Substitutions in a nanobody directed at a bacterial ArsC family reductase

The target was a bacterial ArsC family reductase with the sequence: MAITLYGIKNCDTIKKARKWLDEAGIDYRFHDHRADGLNPDDLDSWLAKLGWEALLNSRGTTFRALPDEAKQGLDTAKARALLLENPAMIKRPLLDRDGELTLGFKADHYQSLFSR

The starting nanobody, numbered sequentially along its chain, was: QVQLVETGGGLVQPGGSLRLSCTASGFTIFDSDMNWVRQAPGKGLEWLSGIEPGGDTTYYADSVKGRFTISRDNAKNTLYLQMNSLQPDDTAVYFCAKDADDFEYTTSGFGFDIWGQGTQVTVSS

Here is the predicted structure of the unmutated complex.
Amino acid sequence: MAITLYGIKNCDTIKKARKWLDEAGIDYRFHDHRADGLNPDDLDSWLAKLGWEALLNSRGTTFRALPDEAKQGLDTAKARALLLENPAMIKRPLLDRDGELTLGFKADHYQSLFSR
Amino acid sequence: QVQLVETGGGLVQPGGSLRLSCTASGFTIFDSDMNWVRQAPGKGLEWLSGIEPGGDTTYYADSVKGRFTISRDNAKNTLYLQMNSLQPDDTAVYFCAKDADDFEYTTSGFGFDIWGQGTQVTVSS
Repeated sequence: MAITLYGIKNCDTIKKARKWLDEAGIDYRFHDHRADGLNPDDLDSWLAKLGWEALLNSRGTTFRALPDEAKQGLDTAKARALLLENPAMIKRPLLDRDGELTLGFKADHYQSLFSR
Repeated sequence: QVQLVETGGGLVQPGGSLRLSCTASGFTIFDSDMNWVRQAPGKGLEWLSGIEPGGDTTYYADSVKGRFTISRDNAKNTLYLQMNSLQPDDTAVYFCAKDADDFEYTTSGFGFDIWGQGTQVTVSS
């Protein structure tokens, strides 16, 4: 099972998710959007699976900073462009378990995901 | 206990400058999306500026771009807002706030779950 955790390395939520995975003995790879870059093919896959509305964090700092024009009439194409330019707007952590995607971290939810 | 405490507000003449500080307890500012928000008398909350975790990426509302600068000092766990060219319209209570970990969280239309008590800035002759 290939497991990848995506996010921003120094983010508190990422640190919490990684701590949980480590303590649970889960073997995973961490991908930092800033340091490792954002692969457009990965982004396109995530958009296709989740939709832009689920993937884009419209309530945080980075989205609020956008010009009003950039926030009007959002669709998949506009969201894709915004996320490529501003990876911090991708909801984090994003957990990929062999193509099964999970957004955000809650310990009880991760426990369910990795339990049988 | 998580806490944010703003200081540095006061009375300043038009054209003057102030530097606001926001010190965090119970979490690390460097690891968090941090923001400055203000509320002018009788008005709603206005987002002003933000800074991303783990880097120097900063953002500004058009109303303050070029006049205000957000920064932080990791050793002191403190966020700053340098405010230059202040005008009477900048009179407000200024808050620092942290983005929530929970994407569904909202307070007054913001996704910020920890707020300071605010510091008053008054720009008057």

All structures and statements about binding are computed predictions, untested by experiment.

1. The first design carried F103E in CDR3 of the binder, where the phenylalanine lay against target residues N57, K91, R92 and G104. Predicted binding was essentially unchanged, and the starting nanobody remained the incumbent, the best design so far. The glutamate only grazed the target's N57 and K91. Either the ring contributed little, or a negative charge near basic residues made up for the lost packing.

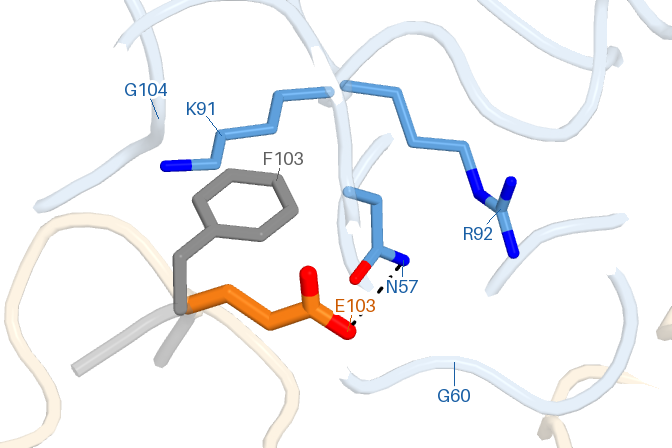
F103E with target residues N57, G60, K91, R92 and G104, showing the old side chain in gray, the new one in orange and the target's residues in blue. Throughout, dashed lines are the polar contacts of just the one model drawn; the text goes by what most predictions agree on, which may be fewer bonds.

2. G54R and Y59I were combined in CDR2. Binder G54 had lightly touched target N10, while Y59 rested on target T61, T62 and A65. The pair was predicted to weaken binding and was dropped. No reliable pose was obtained, so the new contacts were unknown. An arginine in place of glycine, or a β-branched residue in place of tyrosine, might have fitted poorly, but the effects could not be separated.

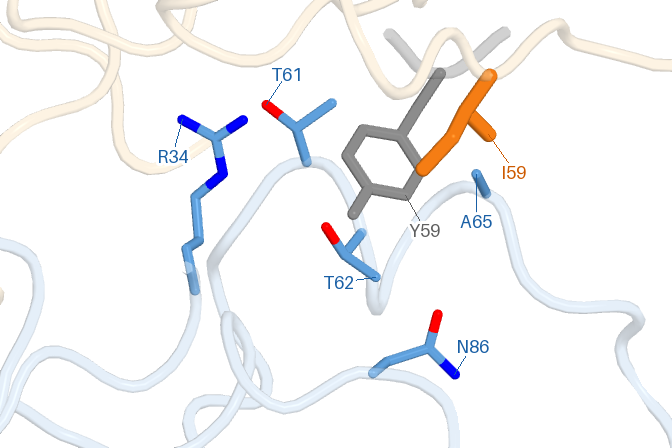
Y59I with target residues R34, T61, T62, A65 and N86.

3. F30S replaced a CDR1 phenylalanine that lay against target N10. Modelled binding weakened, so F30 was retained. The variant could not be placed on the target with confidence. Serine may have been too small to cover N10 or to support the loop as the ring did.

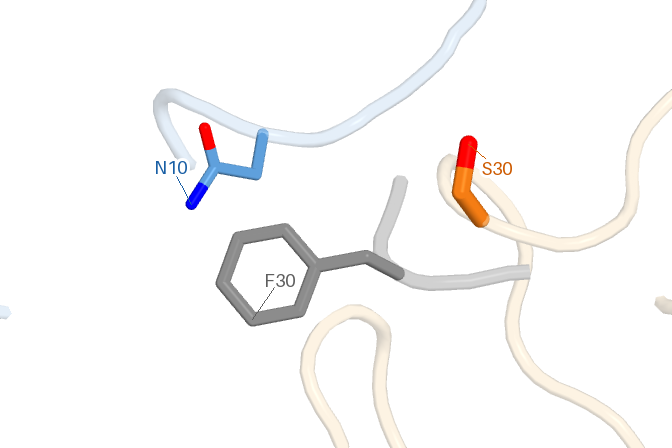
F30S beside target N10.

4. G55S added a small polar side chain at a CDR2 position with no consistent target contact. This substitution was predicted to strengthen binding greatly, and the design became the incumbent. The serine only brushed target R34. Elsewhere, binder N35 gained a hydrogen bond to target R64, and binder P53 lost its packing against target C11. So slight a direct contact hardly explained the gain; serine, being less flexible than glycine, may have steadied CDR2 in a favorable shape.

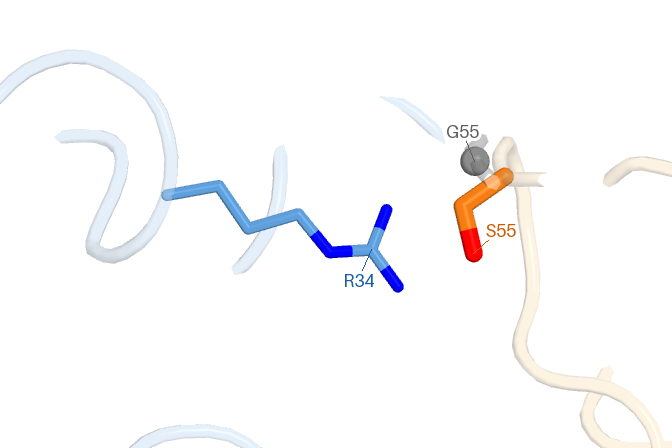
G55S beside target R34.

5. In CDR3, D101M replaced an aspartate that hydrogen-bonded to target T13 but sat near the like charge of target D12. The prediction showed no appreciable change in binding, and the incumbent stood. Methionine settled against target R92, binder W47 gained contact with target T61, and binder K98 formed a salt bridge with target D12. However, the binder lost the D33 salt bridge to target R92, the N35 hydrogen bond to target R64 and the D99 hydrogen bond to the target's T61 backbone. These losses probably offset the new contacts and any relief of repulsion.

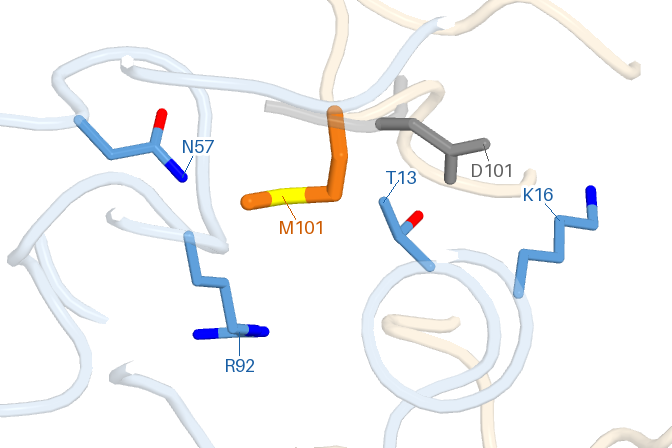
D101M among target residues T13, K16, N57 and R92.

6. G50A added a methyl group in CDR2, where glycine made marginal contact with target T61. Predicted binding fell sharply, and glycine was kept. The alanine packed against T61, which did not in itself explain the loss. Because other binder residues hydrogen-bonded to this threonine, a plausible reading was that it needed the room left by glycine, and that even a methyl group crowded it.

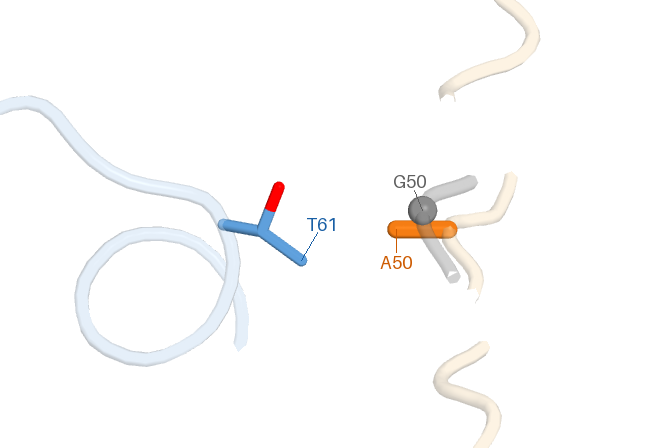
G50A beside target T61.

7. S32L enlarged a CDR1 residue that had no persistent contact with the target. The design was predicted to bind much more weakly and was set aside. It yielded no dependable pose. Leucine may have distorted the loop between binder D31 and D33, both of which engaged the target.

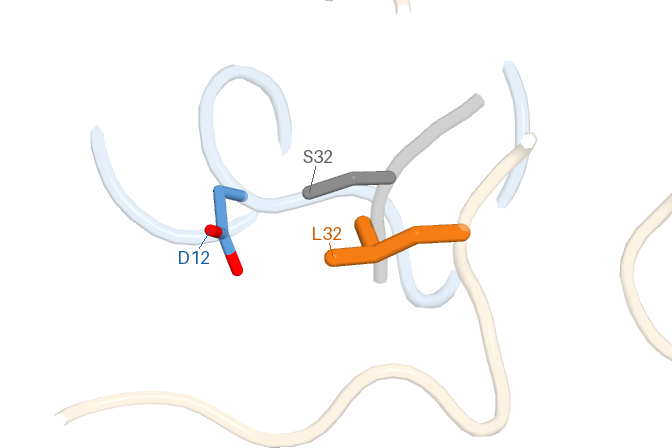
S32L with target D12.

8. E104S removed a negative charge from CDR3, at a position without steady contact with the target. Binding was expected to stay about the same, and the substitution was not carried forward. Serine also made no lasting contact, consistent with a side chain that faced mostly solvent in this incumbent.

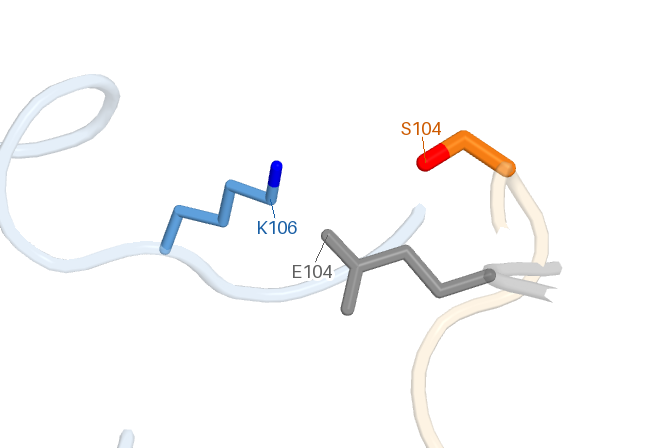
E104S with target K106.

9. Y59L exchanged the CDR2 tyrosine that covered target T61, T62 and A65 for an aliphatic residue. The change was neutral for predicted binding, so tyrosine stayed. Leucine covered the same residues. This patch, which presents threonine and alanine methyl groups, appeared to accept nonpolar packing without requiring an aromatic ring or a hydroxyl.

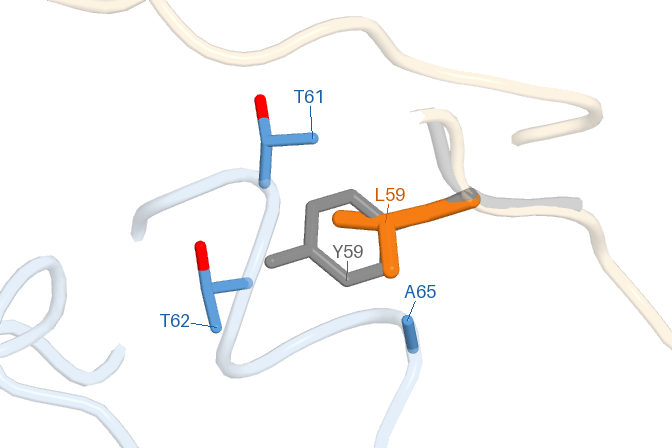
Y59L against target T61, T62 and A65.

10. The next design paired P53A in CDR2 with D102V in CDR3. The backbone of P53 hydrogen-bonded to target R34, and D102 skimmed target N57 and R92. Together the substitutions were predicted to weaken binding markedly, and neither was adopted. Alanine preserved the backbone bond, valine made only faint contact with target F105, and binder N35 lost its hydrogen bond to target R64. Loss of proline's rigidity or a shift in CDR3 could have been responsible, but the design did not distinguish between them.

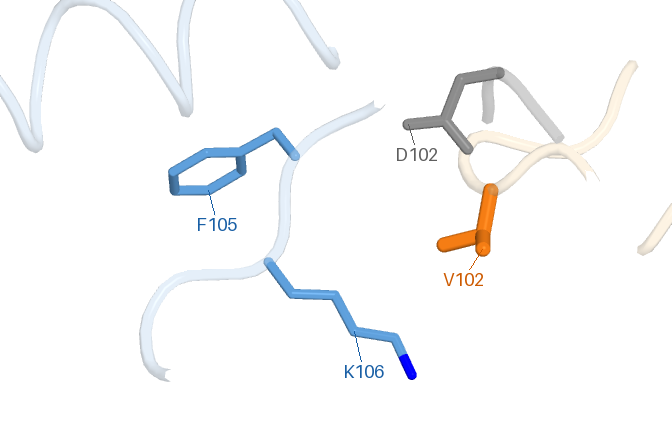
D102V with target F105 and K106, with the old binder superimposed on the new pose.

11. D31L in CDR1 was combined with F110H in CDR3. D31 had contacted target N10, C11, D12 and K15, forming a backbone-to-backbone hydrogen bond with D12 and a salt bridge with K15. The backbone of F110 bonded to target R64. Predicted binding strengthened, making this design the new incumbent. Both positions kept their backbone bonds, and leucine packed against N10, D12 and K15, while binder D101 lost its hydrogen bond to target T13. The K15 salt bridge was evidently dispensable here. Leucine may have helped by removing a negative charge beside target D12, although neither substitution was tested alone.

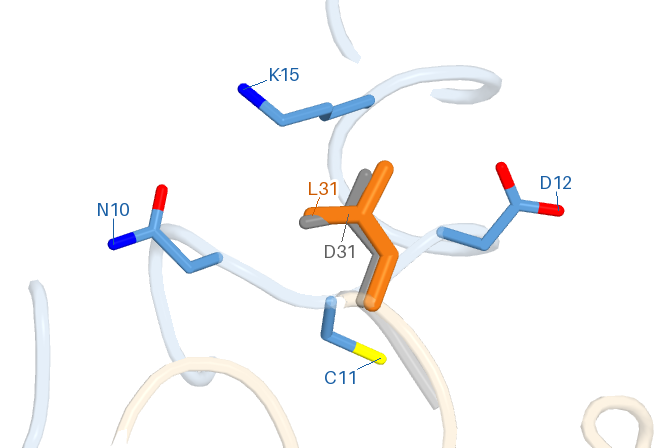
D31L among target residues N10, C11, D12 and K15.

12. F103M and T106Q were introduced together in CDR3. In the incumbent, F103 lay on target L103 and G104, and T106 just reached target R59. Computed binding was little affected, and the incumbent was retained. Methionine packed against target K91 and L103, while glutamine remained at the fringe of R59. A flexible nonpolar chain seemed able to stand in for the ring, though opposing effects of the two substitutions could not be excluded.

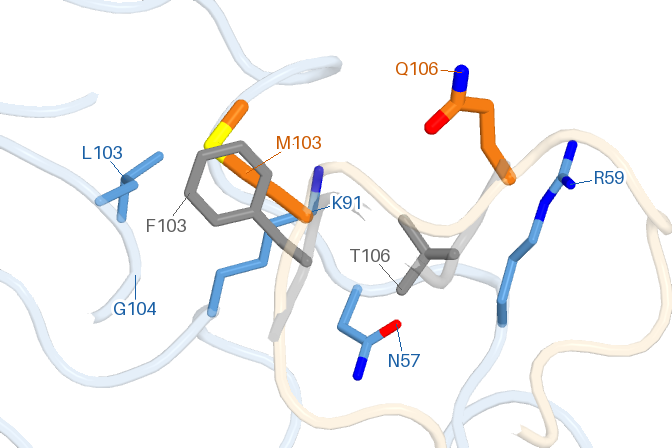
F103M and T106Q with target residues N57, R59, K91, L103 and G104.

13. G111D placed an acidic side chain in CDR3, where glycine lightly touched target R59 and R64. A large predicted loss of binding followed, and the design was discarded. The aspartate's backbone hydrogen-bonded to R59, and binder L31 gained contact with target C11. Hydrogen bonds from binder N35 to target R64 and from binder D99 to target T61 disappeared, as did the packing of binder F103 on target G104. Despite the nearby arginines, the aspartate formed no salt bridge, and accommodating it probably disturbed the bonds around T61 and R64.

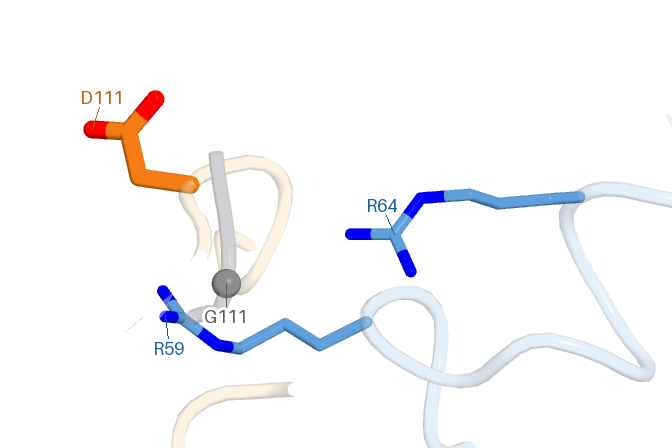
G111D with target R59 and R64.

14. Y59Q put a polar amide in place of the CDR2 ring that rested on target T61, T62 and A65. It was predicted to weaken binding and was not kept. Glutamine reached T61 and A65 but no longer T62, and binder D99 lost its hydrogen bonds to T61. Binder F103 traded target G104 for N57, and binder Y105 gained contact with target K106. Given the tolerance of leucine, the result suggested that position 59 needed a suitably shaped nonpolar surface.

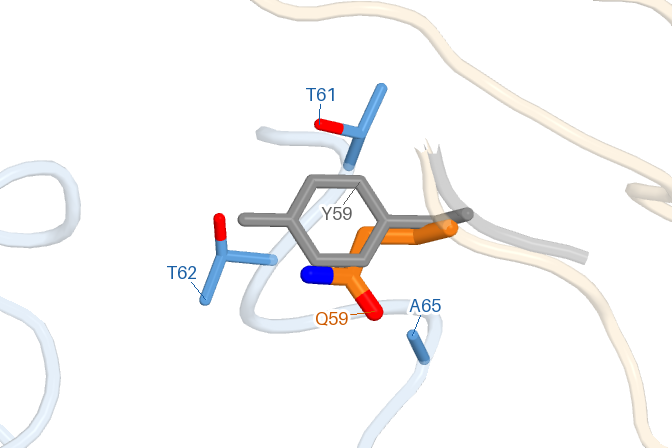
Y59Q with target T61, T62 and A65.

15. D33R in CDR1 was tested with F103D in CDR3. D33 had touched target T61 and formed a salt bridge with target R92, while F103 lay against target L103 and G104. Modelled binding was far weaker, leaving the incumbent in place. No trustworthy pose emerged. Reversing the charge opposite R92 was the likelier cause, since glutamate had been tolerated at binder position 103 in the starting nanobody, but a contribution from F103D remained possible.

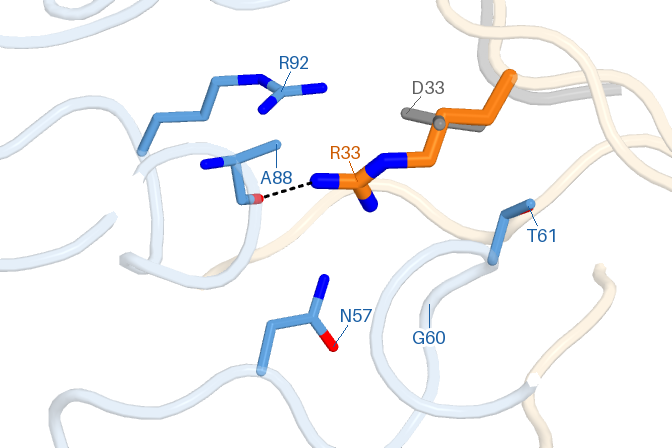
D33R among target residues N57, G60, T61, A88 and R92.

16. S55P altered the CDR2 serine that brushed target R34. Binding was predicted to weaken, so serine was retained. Proline touched R34 just as lightly, but packing was lost between binder Y59 and target T62 and between binder D101 and target T13. As serine outperformed both glycine and proline, the position probably acted through loop shape, with proline imposing an unsuitable restraint or removing a useful backbone NH.

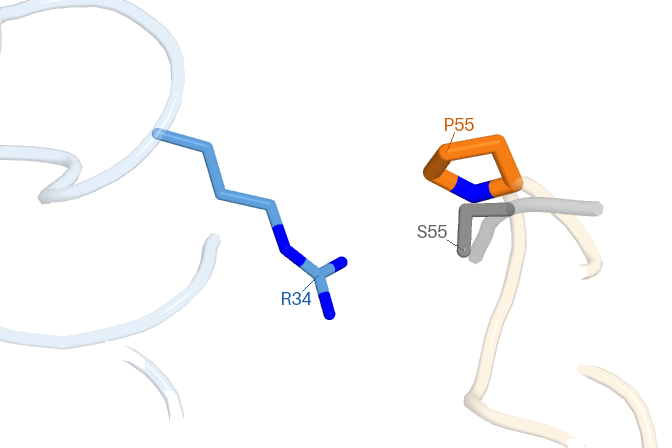
S55P beside target R34.

17. D102P replaced a CDR3 aspartate that had no stable target contact in the incumbent. The substitution was predicted to strengthen binding and was carried forward. Proline packed against target N57 and K91, and the backbone of binder G111 gained a hydrogen bond to target R64, although binder D101 lost its packing on target T13. The ring likely supplied a compact contact surface while fixing a useful bend in the loop. Valine, tried earlier only alongside P53A, would not have constrained the backbone in the same way.

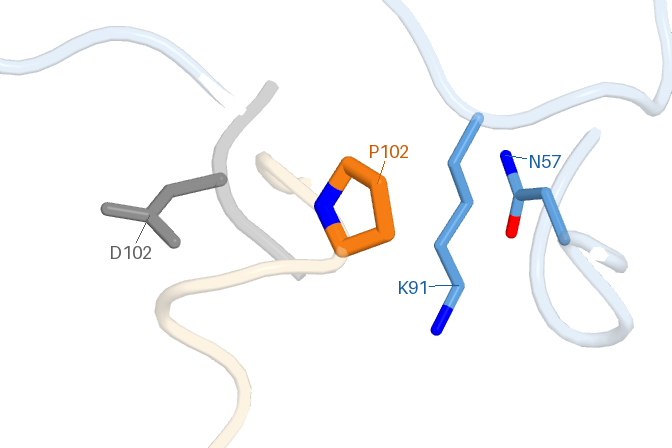
D102P with target N57 and K91, with the old binder superimposed on the new pose.

18. Y105F removed the hydroxyl from a CDR3 tyrosine that made no regular contact with the target. Predicted binding held level, and the incumbent was unchanged. Phenylalanine likewise found no steady partner, suggesting that the hydroxyl mattered little.

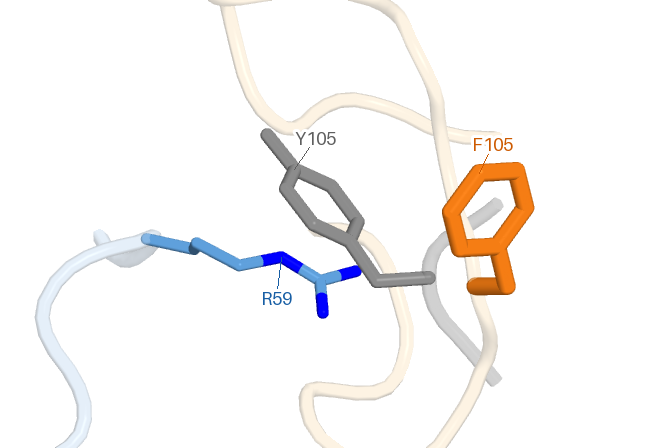
Y105F with target R59.

The best design overall was design 17, which carried D31L, G55S, D102P and F110H. It had a confidently modelled interface and was predicted to bind far more strongly than the starting nanobody. Its sequence was: QVQLVETGGGLVQPGGSLRLSCTASGFTIFLSDMNWVRQAPGKGLEWLSGIEPGSDTTYYADSVKGRFTISRDNAKNTLYLQMNSLQPDDTAVYFCAKDADPFEYTTSGHGFDIWGQGTQVTVSS

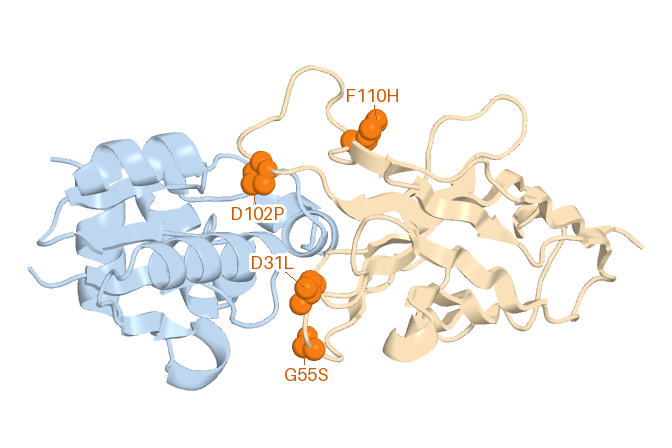
The whole final complex, with the target in pale blue, the binder in pale orange and the side chains that differ from the start as orange spheres.

Taken together, the predictions favored a binder that engaged target T61 and R64 closely and paired acidic side chains with specific arginines. In the best design, binder N35 and D99 hydrogen-bonded to T61. Target R64 received a salt bridge from D99, hydrogen bonds from N35 and the backbones of H110 and G111, and packing from W47 and F112. Binder D33 and E52 formed salt bridges with target R92 and R34, respectively. The importance of N35, W47, E52, D99 and F112 was inferred from contacts alone, as none was substituted.

Around this center, the predictions favored nonpolar side chains on the binder: phenylalanine at 30 against target N10, tyrosine or leucine at 59 over target T62 and A65, and proline at 102 against target N57 and K91. Leucine at 31, which kept the backbone bond to target D12, was favored in combination with histidine at 110. Small residues were preferred at several other positions, namely glycine at 50 and 111 and serine at 32 and 55. Binder positions 101 and 103 to 106 tolerated some substitutions without benefit.

The predictions argued against adding side chains at 50 or 111, and against leucine at 32, serine at 30, proline at 55 and glutamine at 59. They also disfavored G54R with Y59I, P53A with D102V, and D33R with F103D, each judged only as a pair. Although the target site was rich in basic residues, no design that added an acidic side chain improved predicted binding, and every predicted gain left the hydrogen bonds around target T61 and R64 intact or extended them.